# Recognition of a YsxB-like protein by a nanobody

The nanobody covered a mixed surface on its target, a YsxB-like protein: a partly hydrophobic helix face, an acidic strand and the neighboring loops. All structures and binding effects described here were computed, and none was measured.

Target sequence: MIEATLTENTLDVKGHAGYDKPGKDIVCAAVSILIFTFCEVNKDRLEIETYNADEIAVRFEETVDTSYIKTGFSFMINEYPNNVKFSMSTE

Starting nanobody: QVQLVESGGGLVQAGGSLRLSCAASGFTFRVWRMEWYRQAPGKEREGVASIRGRGHGTRYADSVKGRFTISRDNAKNTVYLQMNSLKPEDTAVYYCNVFGFSLSRIVARYWGQGTQVTVSA

Residues are numbered sequentially along each chain, not by an antibody convention. The nanobody's CDR1 lay against target Lys43 and Ile48, CDR2 faced Glu47 and Glu49, and CDR3 reached from the helix to the Thr50–Ala53 loop. Each mutant was compared with its parent, the best design up to that point. Substitutions always refer to the nanobody.

## 1. Arg52→Lys, Gly53→Ser, Ser102→Thr

This mutant was inferior by the score and could not be placed confidently on the target. In the parent, CDR2 Arg52 formed salt bridges with target Glu47 and Glu49, which lysine's single ammonium group may span less easily. Gly53 only grazed Glu47, while the backbone of CDR3 Ser102 hydrogen-bonded to target Ser32. The parent was retained.

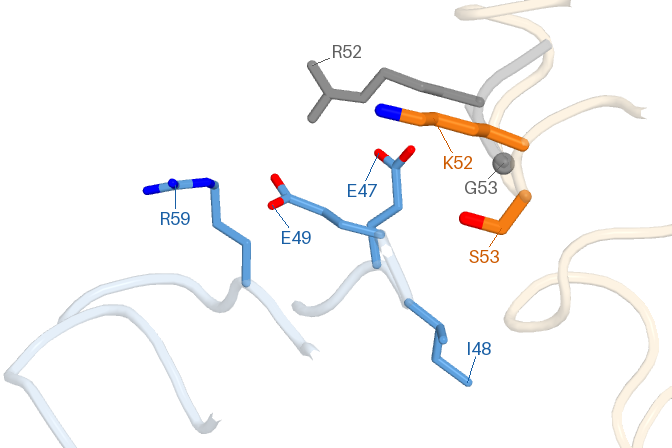
Arg52→Lys and Gly53→Ser near target Glu47, Glu49 and Arg59, with old side chains gray, new ones orange and target residues blue. These views use one predicted model apiece and draw its polar contacts as dashes; the description keeps to bonds found in a majority of the models.

## 2. Thr28→Ala, Val31→Thr, Arg109→Ser

The score found this combination inferior, and its pose was uncertain. Alanine removed the CDR1 hydroxyl that had hydrogen-bonded to target Glu40. Threonine introduced polarity where Val31 had packed against target Lys43, Leu46 and Ile48. Either seemed likelier to matter than losing Arg109, which only brushed target Tyr51.

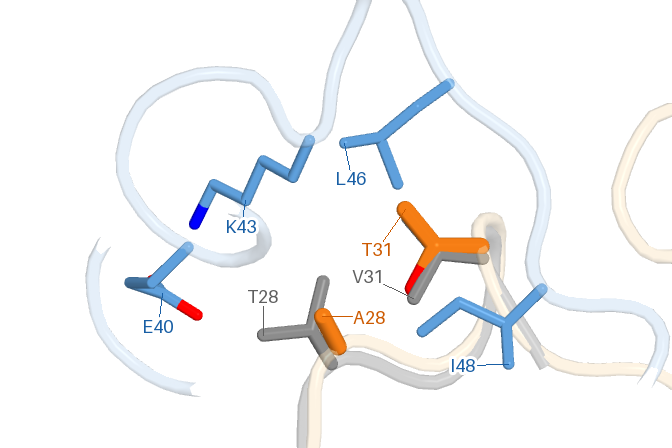
Val31→Thr and Thr28→Ala beside target Glu40, Lys43, Leu46 and Ile48.

## 3. Arg30→Tyr, Phe99→Met, Phe101→Met

These substitutions proved inferior by the score, with no reliable pose. CDR1 Arg30 had paired with target Asp44. In CDR3, Phe99 had rested on the target's Thr50–Ala53 loop and Phe101 on its Phe36, Cys39, Ile48 and Ile56. Exchanging two rigid rings for flexible chains may have loosened the fit, although the lost salt bridge could also have contributed.

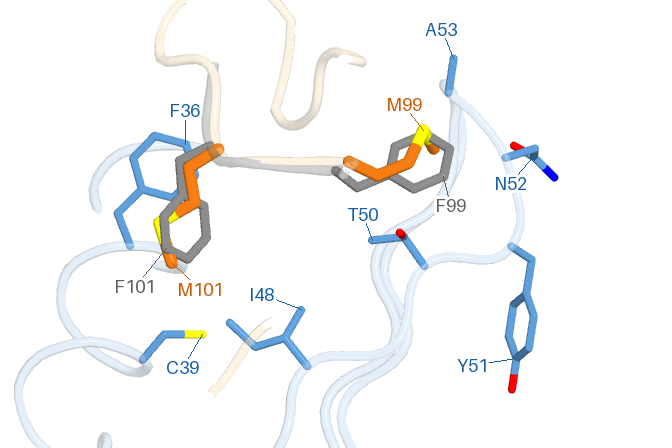
Phe101→Met and Phe99→Met with target Phe36, Cys39, Ile48 and Thr50–Ala53.

## 4. Ile106→Leu, Arg109→Gln

By the score, this mutant was about level with the parent, which was kept. Ile106 had packed on target Ile2 and Ser32, whereas leucine met Ser32 and Ile56. Nanobody Val107 also reached Ile56, but the backbone hydrogen bonds from positions 102 and 106 to Ser32 disappeared. Gln109 made no lasting contact. Gains and losses apparently balanced.

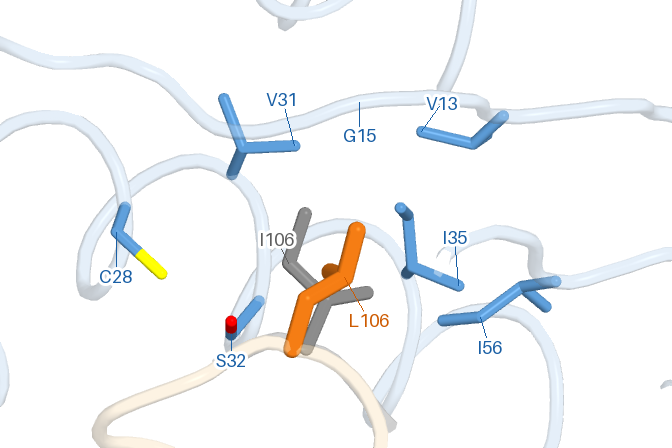
Ile106→Leu among target Val13, Val31, Ser32, Ile35 and Ile56.

## 5. Ser102→Gly, Val107→Ile

The pair was inferior by the score and left the binding geometry unresolved. Ser102 had bonded to target Ser32 through its backbone, which glycine could also do, though perhaps at the price of a floppier CDR3. Isoleucine added bulk where Val107 had met target Thr50 and Ala53. The two effects could not be separated.

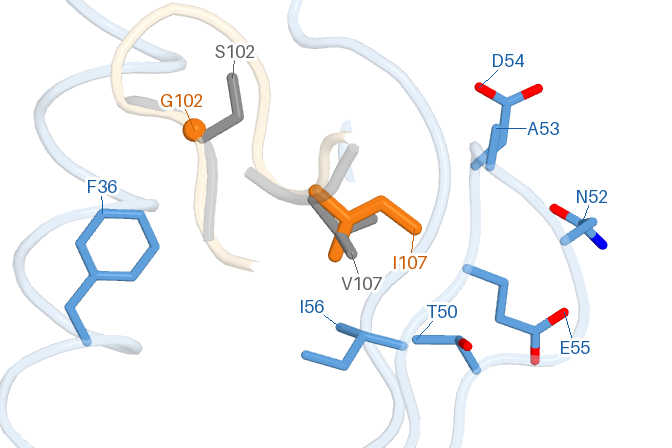
Val107→Ile and Ser102→Gly near target Phe36, Thr50, Ala53 and Ile56.

## 6. Gly53→Asn, Leu103→Arg

An inferior score followed, without a dependable model of the complex. Leu103 had covered Ala29 and Phe36 on the target helix, a nonpolar patch that probably suited a charged side chain poorly. Asparagine may also have restricted the CDR2 backbone beside target Glu47.

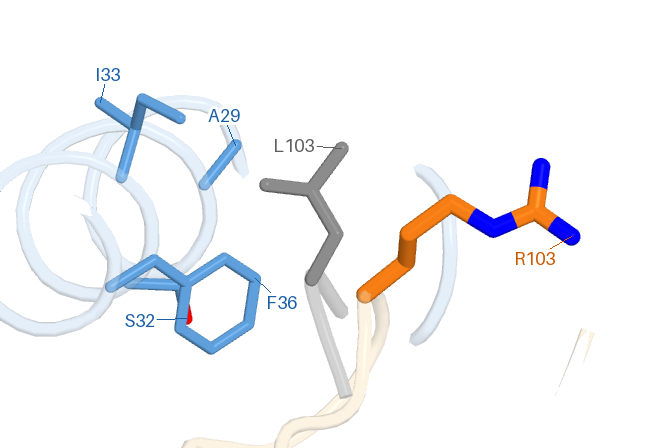
Leu103→Arg facing target Ala29, Ser32, Ile33 and Phe36.

## 7. Arg54→Asp, Ile106→Tyr

This mutant was far inferior by the score, and no convincing pose emerged. CDR2 Arg54 had lain against target Glu47, so aspartate would have brought like charges together. Tyrosine may have been too large for the space Ile106 occupied by target Ile2 and Ser32.

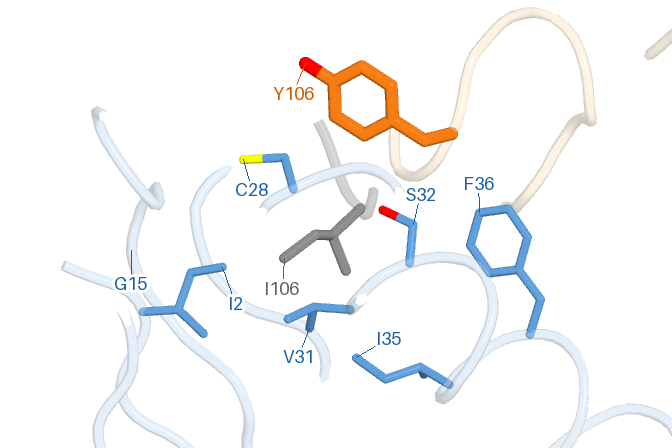
Ile106→Tyr, overlaid on the parent's pose, among target Ile2, Val31, Ser32, Ile35 and Phe36.

## 8. Phe101→Pro, Ile106→Leu

The score judged this mutant superior, and it became the parent. Proline kept only target Phe36 from the phenylalanine's former partners, while Leu106 packed on target Ile2, Val31 and Ser32. Nanobody Trp32 now also met Phe36, and Arg52 packed against target Glu47. Proline may have stiffened CDR3 in a useful shape. Leu106 had brought no gain alongside Gln109 in mutant 4, which pointed toward proline or the pairing without isolating either.

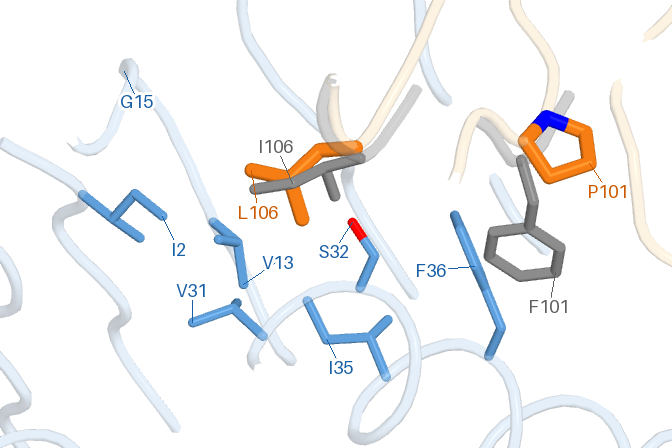
Ile106→Leu and Phe101→Pro with target Ile2, Val31, Ser32, Ile35 and Phe36.

## 9. Gly53→Pro, Arg54→Asp, Phe99→Gly

The result was greatly inferior by the score, with an uncertain pose. In the new parent, the backbones of Gly53 and Arg54 hydrogen-bonded to target Glu47, and Arg54 also bonded to the backbone of target Asp44. Proline lacks an amide hydrogen, aspartate again faced an acidic surface, and glycine removed the ring covering target Thr50–Ala53. Any of these could have been costly.

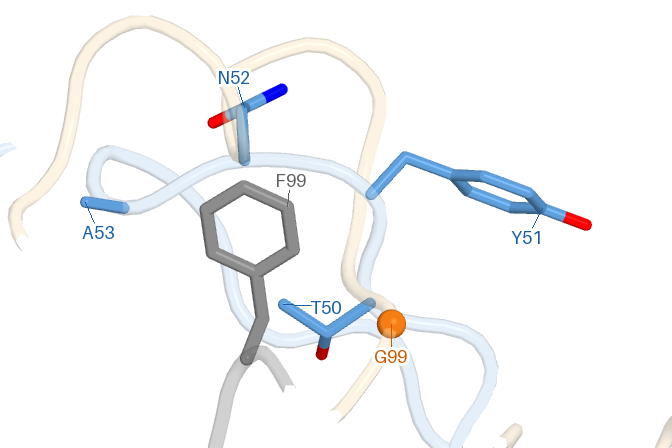
Phe99→Gly, overlaid on the parent's pose, beside target Thr50, Tyr51, Asn52 and Ala53.

## 10. Arg30→Tyr, Ser102→Thr, Ser104→Gln

This mutant was inferior by the score. Tyr30 still packed on target Lys43 and no longer repelled it, but the salt bridge to target Asp44 became a simple hydrogen bond. Position 102 remained in glancing contact with target Ser32 and Phe36, and position 104 stayed on target Gly23. The lost ion pair was the most visible change and a plausible cause.

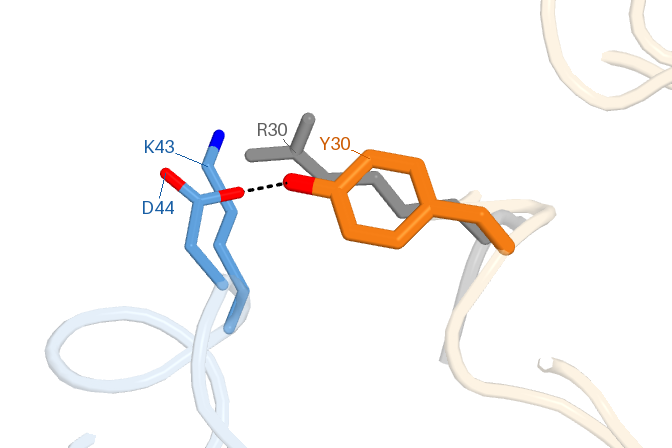
Arg30→Tyr beside target Lys43 and Asp44.

## 11. Ser102→Tyr, Ser104→Asn

By the score, the pair was markedly inferior, and its placement was doubtful. Ser102 had merely skimmed target Ser32 and Phe36, and Ser104 had rested on target Gly23. A bulky ring might have disturbed CDR3, but these sparse contacts did not explain so large a decline.

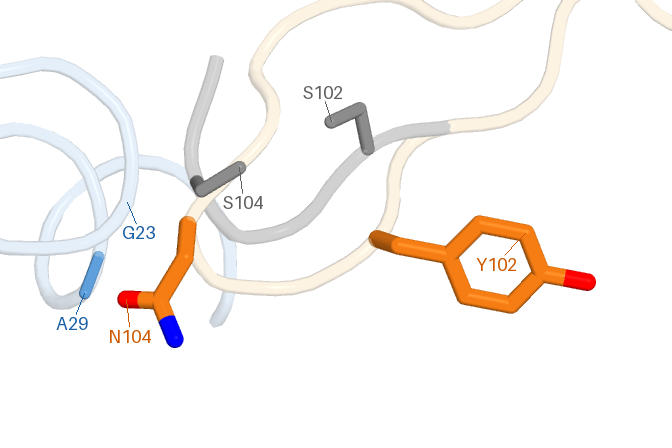
Ser102→Tyr and Ser104→Asn near target Gly23 and Ala29.

## 12. Val31→Leu, Leu103→Ile, Val107→Ile

The score barely distinguished this mutant from the parent, which stayed in place. Leu31 kept target Lys43 and Ile48 but lost Leu46 and the backbone bond to Ile48. Ile103 gained target Ala29 and gave up Phe36, while Ile107 kept valine's partners. Elsewhere, nanobody Arg54 gained a salt bridge to target Glu47, and Arg33 lost its backbone bond to Ile48. These conservative swaps seemed only to redistribute contacts.

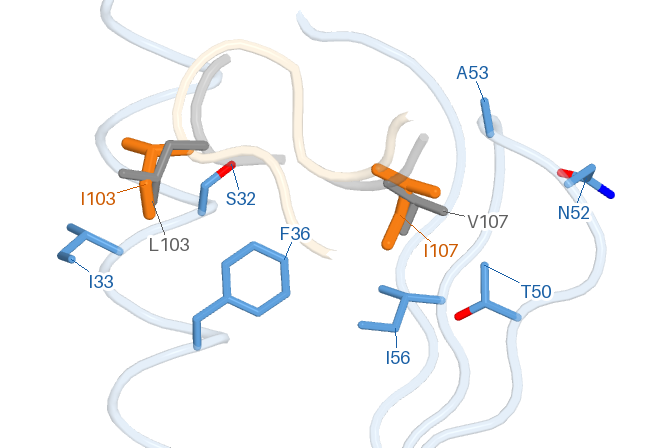
Leu103→Ile and Val107→Ile with target Ser32, Ile33, Phe36, Thr50, Ala53 and Ile56.

## 13. Arg54→Trp, Ser104→Glu

This combination was superior by the score and was carried forward. Trp54 gave up arginine's contacts with target Arg45 and Glu47, instead packing on Asp44 and hydrogen-bonding to the Leu46 backbone. Nanobody His56 gained a hydrogen bond to Glu47. Glu104, like serine, packed on target Gly23, although Leu103 lost target Phe36. The indole, offering both a broad face and a hydrogen-bond donor, may have suited this site, but its effect was not isolated.

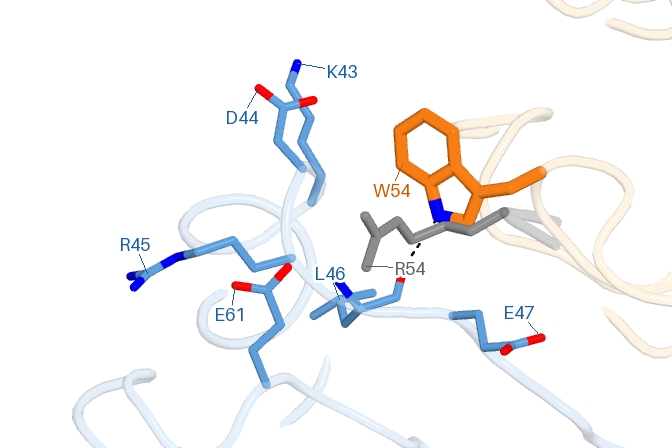
Arg54→Trp alongside target Asp44, Arg45, Leu46 and Glu47.

## 14. Ser102→Lys, Val107→Thr, Ala108→Ile

Superior by the score, this mutant replaced the parent. Val107 had packed on target Thr50, Ala53 and Ile56. Threonine kept Thr50, hydrogen-bonded to the backbones of target Asn52, Asp54 and Glu55, and paired its own backbone with that of Asp54. Lys102 and Ile108 hardly touched the target. Nanobody Glu104 gained a bond to the target Gly23 backbone and packing on Asp25 and Cys28, while Trp32 lost target Phe36 and Leu103 its bond to Ser32. The threonine network was the likeliest, though unproven, source of the gain.

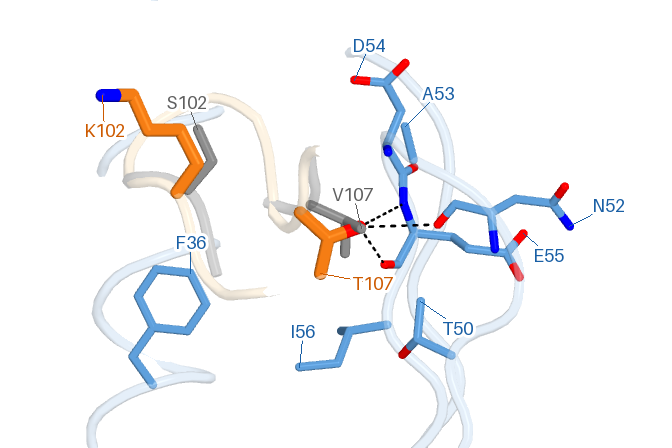
Val107→Thr and Ser102→Lys with target Phe36, Thr50 and Asn52–Ile56.

## 15. Arg52→Tyr, Glu104→Asp, Arg105→Gly

The score rated this mutant far inferior, and no trustworthy pose was found. It removed the salt bridges from Arg52 to target Glu47 and Glu49, and from Arg105 to target Asp54. The shorter aspartate may also have failed to reach target Gly23, Asp25, Cys28 and Ala29 as Glu104 had.

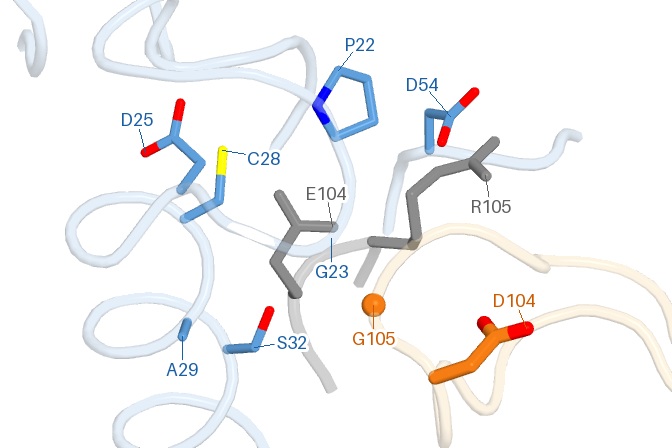
Glu104→Asp and Arg105→Gly, overlaid on the parent's pose, near target Gly23, Asp25, Cys28, Ala29 and Asp54.

## 16. Leu103→Arg, Arg105→Tyr

These substitutions were strongly inferior by the score, leaving the pose undetermined. Arginine put a charge where Leu103 had packed on target Ser32 and Ile33, echoing mutant 6. Tyrosine could not reproduce the ion pair between Arg105 and target Asp54. Both mismatches may have counted.

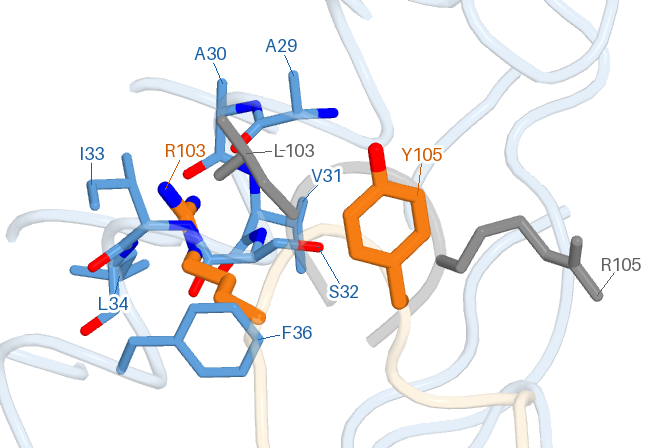
Leu103→Arg and Arg105→Tyr, overlaid on the parent's pose, by target Ala29, Ser32, Ile33 and Phe36.

## 17. Leu103→Ile, Leu106→Val

This pair was far inferior by the score and could not be positioned with confidence. Leu103 had lain on target Ser32 and Ile33, and Leu106 had spanned target Val13, Lys14, Ser32, Asp54 and Glu55. Valine may have been too short to fill that space. Ile103 had been tolerated in mutant 12, which cast suspicion on valine, though the parent then was different.

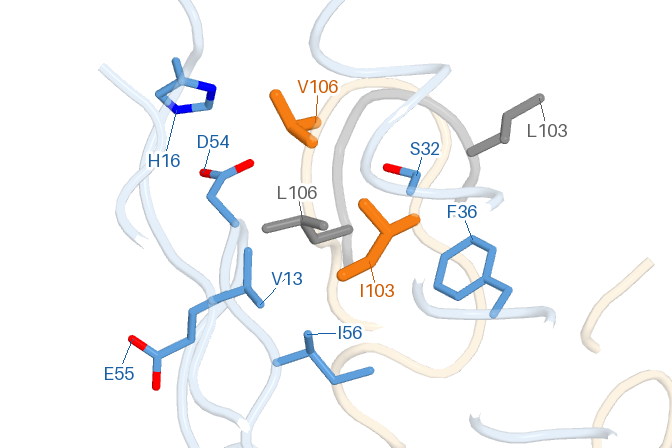
Leu106→Val and Leu103→Ile, overlaid on the parent's pose, among target Val13, Ser32, Phe36, Asp54 and Glu55.

## The resulting design and the target's preferences

Mutant 14 was the best overall, far superior to the start by the score and with a confidently predicted interface. It carried Arg54→Trp, Phe101→Pro, Ser102→Lys, Ser104→Glu, Ile106→Leu, Val107→Thr and Ala108→Ile.

Final nanobody: QVQLVESGGGLVQAGGSLRLSCAASGFTFRVWRMEWYRQAPGKEREGVASIRGWGHGTRYADSVKGRFTISRDNAKNTVYLQMNSLKPEDTAVYYCNVFGPKLERLTIRYWGQGTQVTVSA

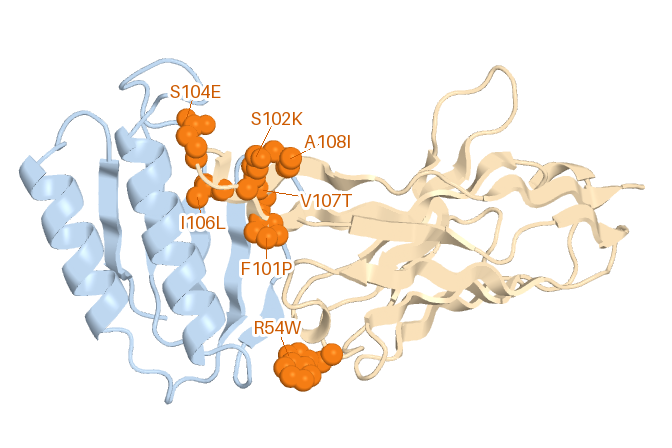
The final complex, with the target pale blue, the nanobody pale orange and side chains that differ from the start as orange spheres.

Because substitutions came in groups, preferences at single positions remained inferences. The predictions favored arginines at nanobody positions 30, 52 and 105, facing target Asp44, Glu47/Glu49 and Asp54, respectively. They favored Thr28 against target Glu40, nonpolar packing from positions 31 and 32 on target Ile48, and Trp54 beside target Asp44 and Leu46. In CDR3, they favored a ring at 99 over the target's Thr50–Ala53 loop, proline at 101, an aliphatic side chain at 103, glutamate at 104, leucine at 106 and threonine at 107 to engage the target backbone.

The changes to avoid, on these predictions, were replacing Gly53 or the salt-bridging arginines, placing aspartate at 54 or arginine at 103, introducing tyrosine at 102, and making position 106 much bulkier or shorter.